The starting design is an 88-residue minibinder modelled with its first helix lying along strands of the target, a DUF2147 domain-containing protein from Alphaproteobacteria.

Target: MAPRSRRLEALVLAMAGIIPAMAAADEPVIGQWITDSQSARIAIAPCADDLTRLCGRIVWLAKPLGADGTPARDGRNPDPTLRGRLLVGSDILRGFRPAGSGRWSGGTIYDPESGRTYDARLRLTGADTLELKGCVLIFCDARTWHRQP

Starting design: DNDDIVEFEITITYIVDGKEYKKIEYKKAPKKELPDPEILKKLFEDNAKFKHHSLKYKYGKPVKLKQKLRYKWDGKIIESEAKVSDNQ

Computed backbone of the complex, before any changes:
Amino acid sequence: MAPRSRRLEALVLAMAGIIPAMAAADEPVIGQWITDSQSARIAIAPCADDLTRLCGRIVWLAKPLGADGTPARDGRNPDPTLRGRLLVGSDILRGFRPAGSGRWSGGTIYDPESGRTYDARLRLTGADTLELKGCVLIFCDARTWHRQP
Amino acid sequence: DNDDIVEFEITITYIVDGKEYKKIEYKKAPKKELPDPEILKKLFEDNAKFKHHSLKYKYGKPVKLKQKLRYKWDGKIIESEAKVSDNQ
């Protein structure tokens, strides 16, 4: 009469089998990042509408209030119906897919300061350093974001 | 002709701490995939502003940036210049 510990340990091991899926959710790029202008913190996580893609959402602003003293809004958005939305809580990175070795592609970066959206790629250049490269036609630029603890 | 390839020369010159840096980039694209020169000029000017911003954060110091764009369009040479400096 000794089967008790084997079955309980098997159940624990079966529940521990779920951990590999949690380890896959530990993508190195997931977490909070500060922009190179230090104007915002962005949380990178799976997109709510497509968990196979990565999105990035503003979670903090250095200047949290607009000129009218209310929370900052997306007033330069080219879509008039979006201009009233709060910047905090808005996605500015959308739709990135894994592209090998610490790289993601196929996504976009939205810049609320200019109202422009760029086709973009992401690359980890260190454990706490993220390169973002965005292009409009032949005109490209690269930015570096830093991981926030 | 919409099958023409447009070749771009982009000269990037900037000054940080009294030191001058220069880089020349070459790009090309089919003419049919490009907007007209007025829109290209606006995109070039916007790119200069973003590059200046990026250089400021790279060096952590004031930057003076000048970019030149040169290409051929409908038999004519088009040149544009964008200058960006800290504040004003």

The binder's F8, I10, K27, P35, L43, F44 and L69 gather around a hydrophobic target stretch, V136 to F139. Along the binder's helix, D46 pairs with target R116, F50 rests on target Y118, N47 and K51 hydrogen-bond to the backbone of target C140, and S54 to target D141 and R143.

Nothing here is measured in a lab: structures are computed, and each effect is judged from a prediction model's rating of the interface. Each candidate makes substitutions in the parent, the best binder design so far.

## Candidate 1

Problem: What does L43R do in the helix?

Solution: It is predicted to bind worse. Leucine lies against target V136, L137 and F139, and with arginine the model finds no reliable pose. A long, charged side chain probably suits this greasy patch poorly.

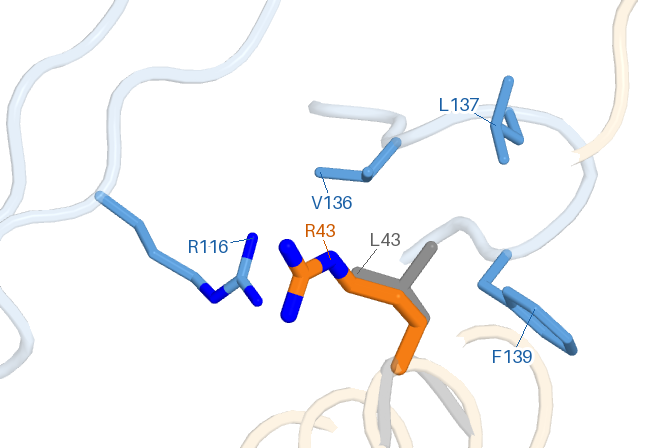
L43R near target R116, V136, L137 and F139, with the old side chain gray, the new one orange and target residues blue. Throughout, dashed lines are the polar contacts of just the one model drawn; a bond that most other predictions lack is treated as absent in the text.

## Candidate 2

Problem: How does K27Q, in the second strand, fare?

Solution: Predicted binding is about the same. Both side chains lean on target I138, so the charge seems dispensable. The parent stays.

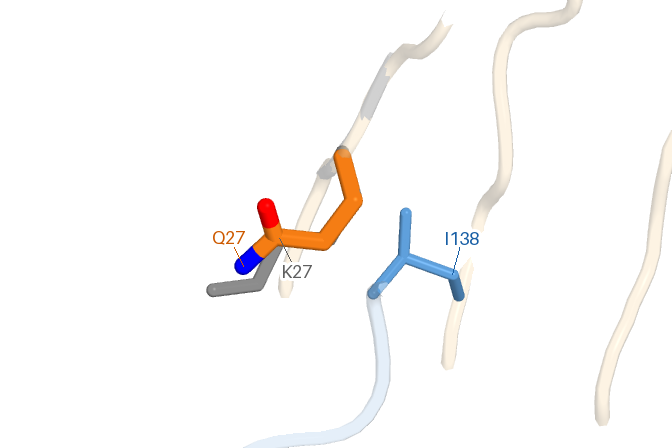
K27Q beside target I138.

## Candidate 3

Problem: What follows from Y57R in the helix?

Solution: The candidate is level with the parent by the score and is not kept. Arginine retains the contact with target S37 and adds salt bridges to target D111 and E113, but nearby target R143 may repel it enough to cancel the gain.

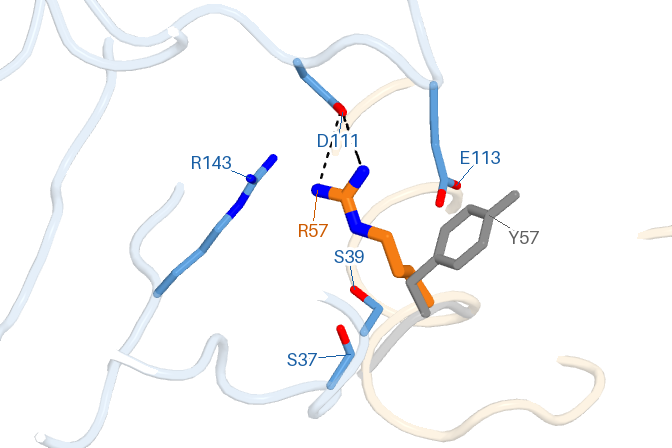
Y57R with target S37, D111, E113 and R143.

## Candidate 4

Problem: Does F44L in the helix matter?

Solution: Predicted binding hardly changes, and the parent stays. Leucine covers target F139 as phenylalanine does, suggesting that a ring is optional, although hydrogen bonds to target C140 and D141 are lost elsewhere.

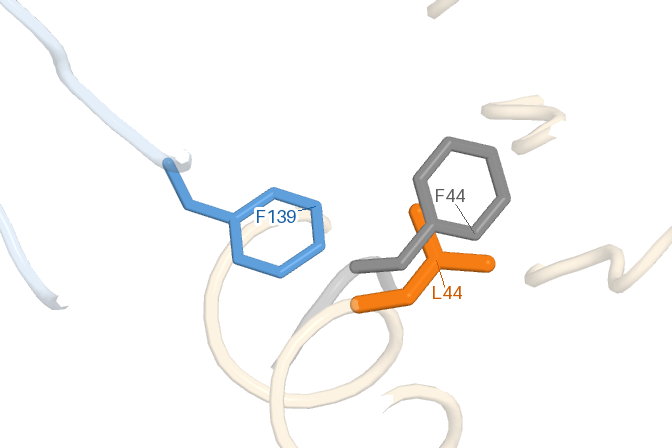
F44L beside target F139.

## Candidate 5

Problem: What about N47E, one turn along?

Solution: It is a poorer predicted binder, with no dependable pose. Asparagine touches target F139 and hydrogen-bonds to the backbone of target C140. Glutamate cannot donate such a bond and may be repelled by target D141.

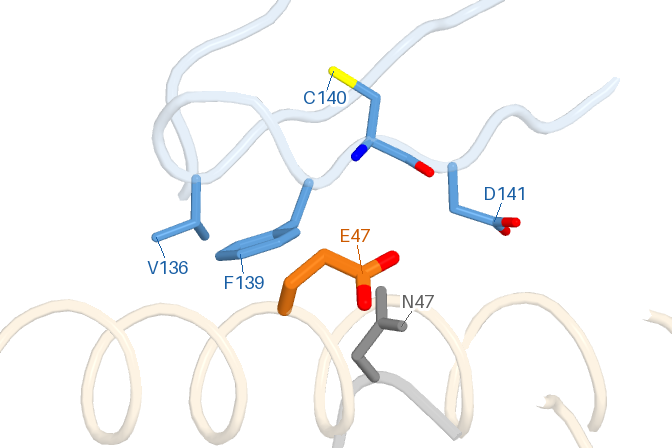
N47E near target V136, F139, C140 and D141.

## Candidate 6

Problem: How does K27D/P35W/L40I, spanning strand, loop and helix, compare?

Solution: It is far less likely to bind, by the model, which cannot place it confidently. In the parent, K27 meets target I138, P35 meets target L137, and L40 grazes target L137 and F139. Any of the three substitutions could disturb this hydrophobic fit.

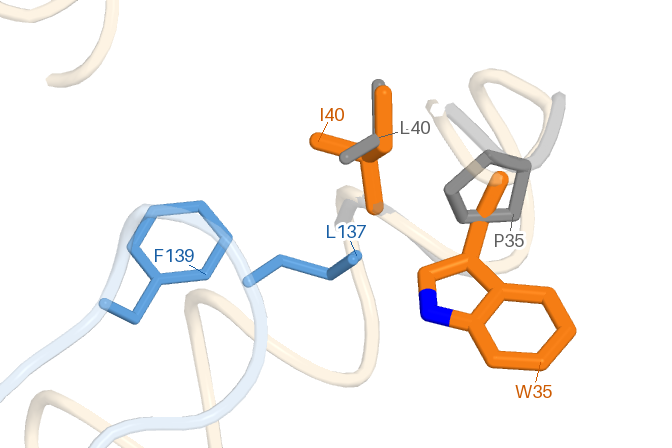
P35W and L40I near target L137 and F139.

## Candidate 7

Problem: What comes of F8V/K27F/F44K, in two strands and the helix?

Solution: It is predicted to bind far more weakly, and its pose is uncertain. Both residues flanking target I138 change, while a charge replaces the ring against target F139. Lost hydrophobic cover is a plausible cause, but no single substitution can be blamed.

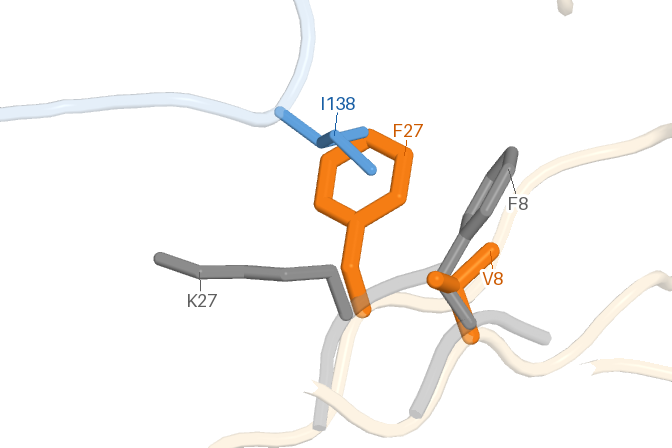
K27F and F8V around target I138.

## Candidate 8

Problem: What is the effect of E33R in the loop?

Solution: It is about as likely to bind, by the model, and is set aside. Either residue only brushes target L137, so the charge reversal probably has little to act on.

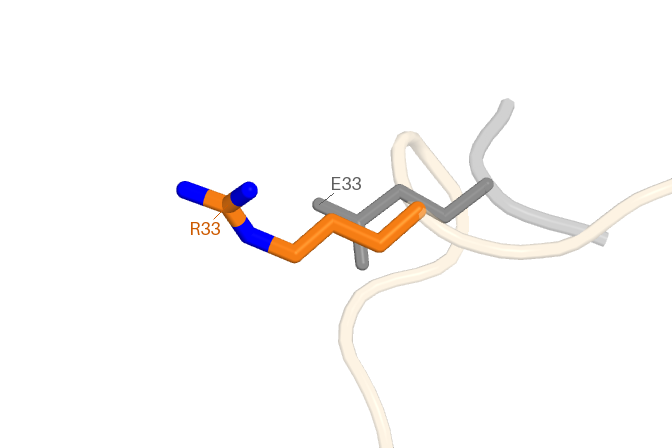
E33R, with no target residue near enough to draw.

## Candidate 9

Problem: How does E9R/D36S/H53Q, in strand, loop and helix, fare?

Solution: It is predicted to bind better and becomes the parent. Binder positions 9 and 36 make no lasting target contact before or after, and both histidine and glutamine at 53 only skim target R143. The contacts neither explain the gain nor single out a substitution.

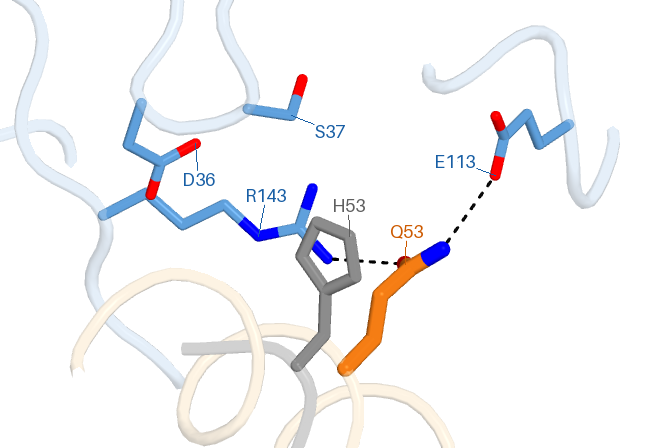
H53Q with target D36, S37, E113 and R143.

## Candidate 10

Problem: What does K51E do in the helix?

Solution: It is predicted to bind far worse, with no trustworthy pose. In this parent, lysine bonds to the backbone of target C140 and forms a salt bridge with target D141. Glutamate presumably turns that attraction into repulsion.

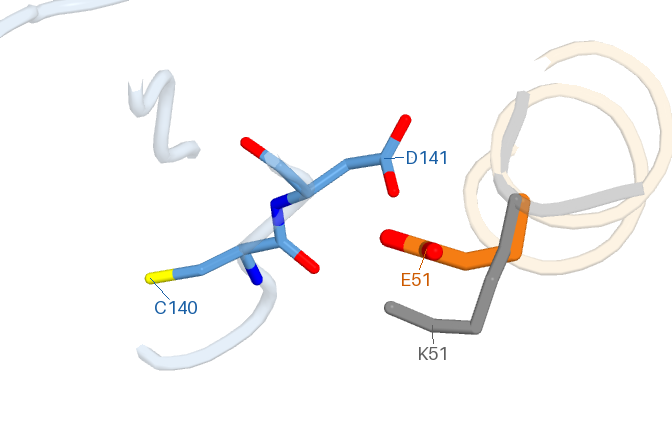
K51E near target C140 and D141.

## Candidate 11

Problem: What happens with L43F/N47E/F50I, all in the helix?

Solution: The candidate is far inferior by the score. F43 keeps leucine's contacts and also reaches target R116. E47 loses the bond to target C140 and sits near the like-charged target D141, while I50 trades target R116 and Y118 for R143. Binder K51 and S54 each lose a hydrogen bond too. N47E is unfavorable alone in an earlier parent, but its share here is unknown.

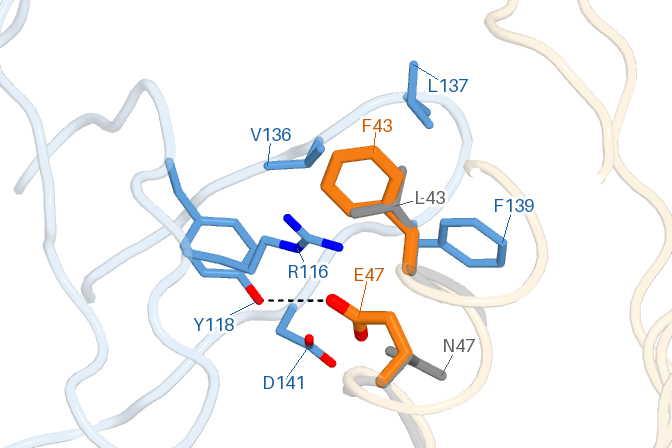
L43F and N47E with target R116, V136, L137, F139 and D141.

## Candidate 12

Problem: How does D46E in the helix compare?

Solution: It is a better predicted binder and is carried forward. Glutamate keeps the salt bridge to target R116, and its extra methylene apparently lets it pack against that residue and target V136. Binder N47 shifts its backbone partner from target C140 to F139, binder K51 also releases C140, and binder F50 reaches target G134.

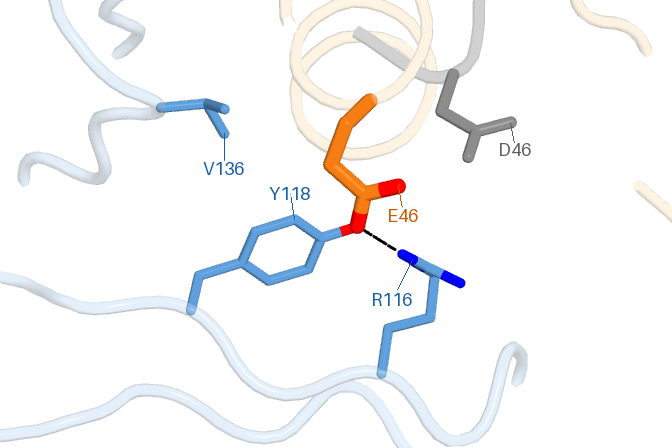
D46E with target R116, Y118 and V136.

## Candidate 13

Problem: What follows from K56G in the helix?

Solution: Predicted binding is much weaker. Lysine forms a salt bridge with target E113, whereas glycine merely grazes target S37. The lost bridge, perhaps with a loosened helix, seems to outweigh a new hydrogen bond from binder Y57 to target D111.

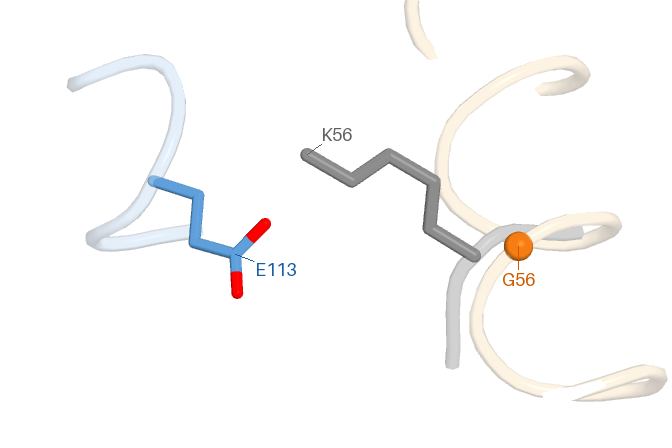
K56G near target E113.

## Candidate 14

Problem: What about K51L in the helix?

Solution: It is a much poorer predicted binder and has no settled pose. Lysine both lies against target D141 and pairs with its charge. Since neutral leucine and acidic glutamate both fare badly, the positive charge itself probably matters.

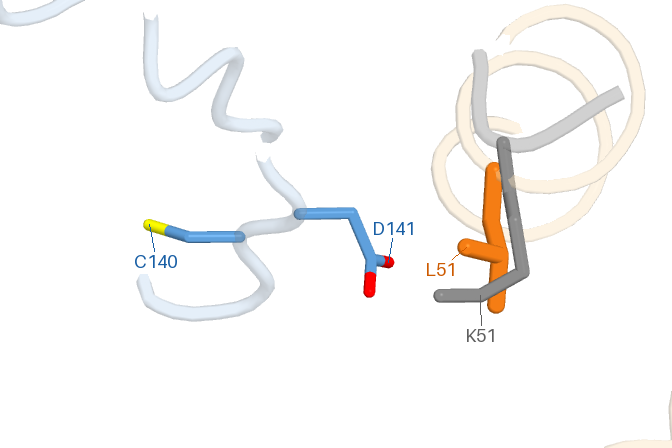
K51L near target C140 and D141.

## Candidate 15

Problem: What does L43A do in the helix?

Solution: It is predicted to bind far more tightly and becomes the parent. Alanine still touches target V136, L137 and F139, while binder L34 now meets target I138 and binder E46 hydrogen-bonds to target Y118. A small nonpolar side chain may let the helix seat more snugly, which fits the poorer results with arginine and, in combination, phenylalanine.

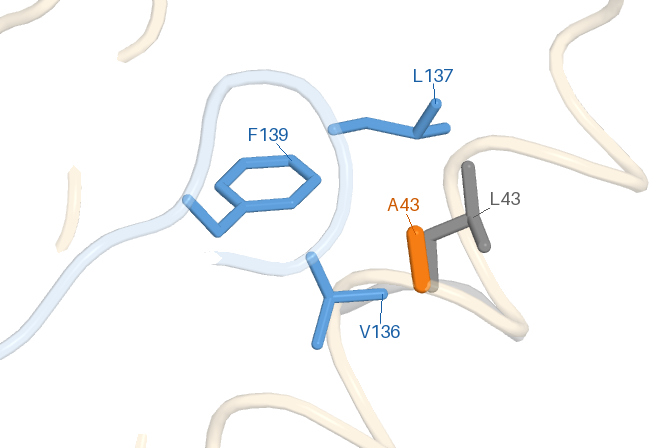
L43A against target V136, L137 and F139.

## Candidate 16

Problem: How does F8W, in the first strand, fare?

Solution: The score is essentially unchanged, so the parent stays. Tryptophan reaches target F139 as well as I138, and binder L40 gains target I138, but binder P35 leaves target L137. The larger ring seems mainly to rearrange the packing.

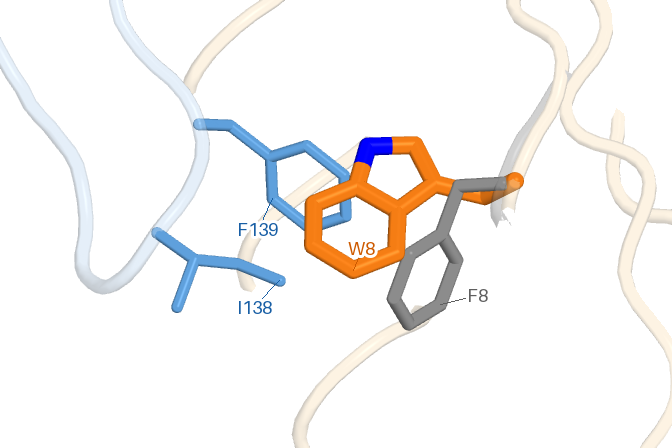
F8W with target I138 and F139.

## Candidate 17

Problem: What comes of K27S/L40Y/K56A, in the second strand and helix?

Solution: It is predicted to bind much worse. Position 27 stays marginal to target I138, Y40 swaps target F139 for L137, and A56 gives up the salt bridge to target E113. Binder E46 also loses its bond to target Y118. The missing bridge echoes K56G, though the substitutions cannot be separated.

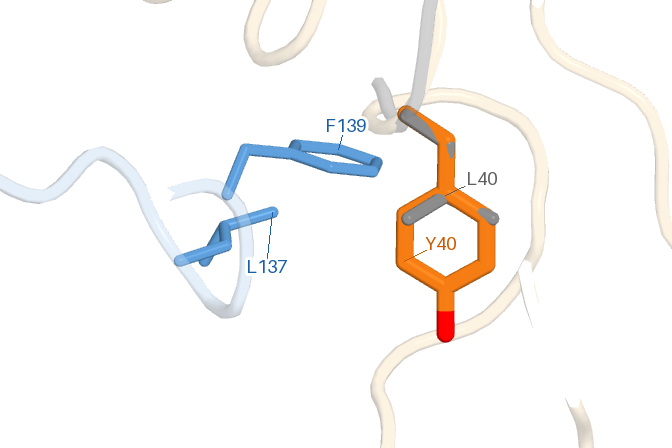
L40Y with target L137 and F139.

## What the target wants

The best design is candidate 15, which carries E9R/D36S/L43A/D46E/H53Q. It has a confident modelled interface and is a far better predicted binder than the starting design.

Final design: DNDDIVEFRITITYIVDGKEYKKIEYKKAPKKELPSPEILKKAFEENAKFKHQSLKYKYGKPVKLKQKLRYKWDGKIIESEAKVSDNQ

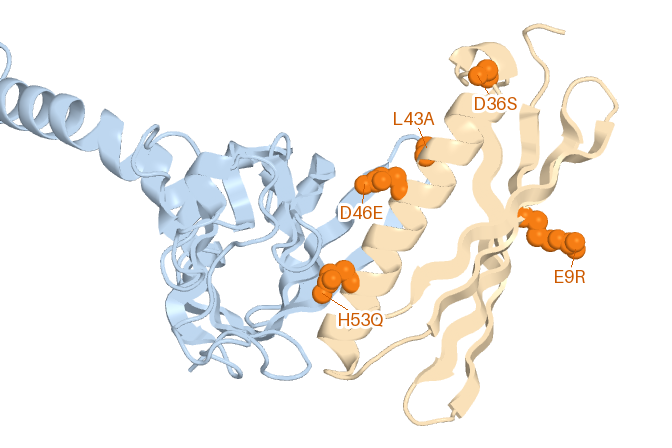
The final complex, with the target pale blue, the binder pale orange and side chains that differ from the start as orange spheres.

The predictions favor hydrophobic cover for target V136 to F139, supplied by binder positions 8, 10, 34, 35, 40, 43, 44 and 69. Position 43 does best with small alanine, while 8 accepts tryptophan and 44 leucine.

Along the binder's helix, they favor glutamate at 46 for target R116 and Y118, a neutral amide at 47 for the target backbone, and lysines at 51 and 56 for target D141 and E113. F50 against target Y118 and S54 bonded to target D141 and R143 also carry the interface, though neither is varied alone. Positions 27, 33 and 57 tolerate the single substitutions tried.

The predictions argue against a long, charged side chain at 43, an acid at 47 or 51, and giving up the lysine at either 51 or 56.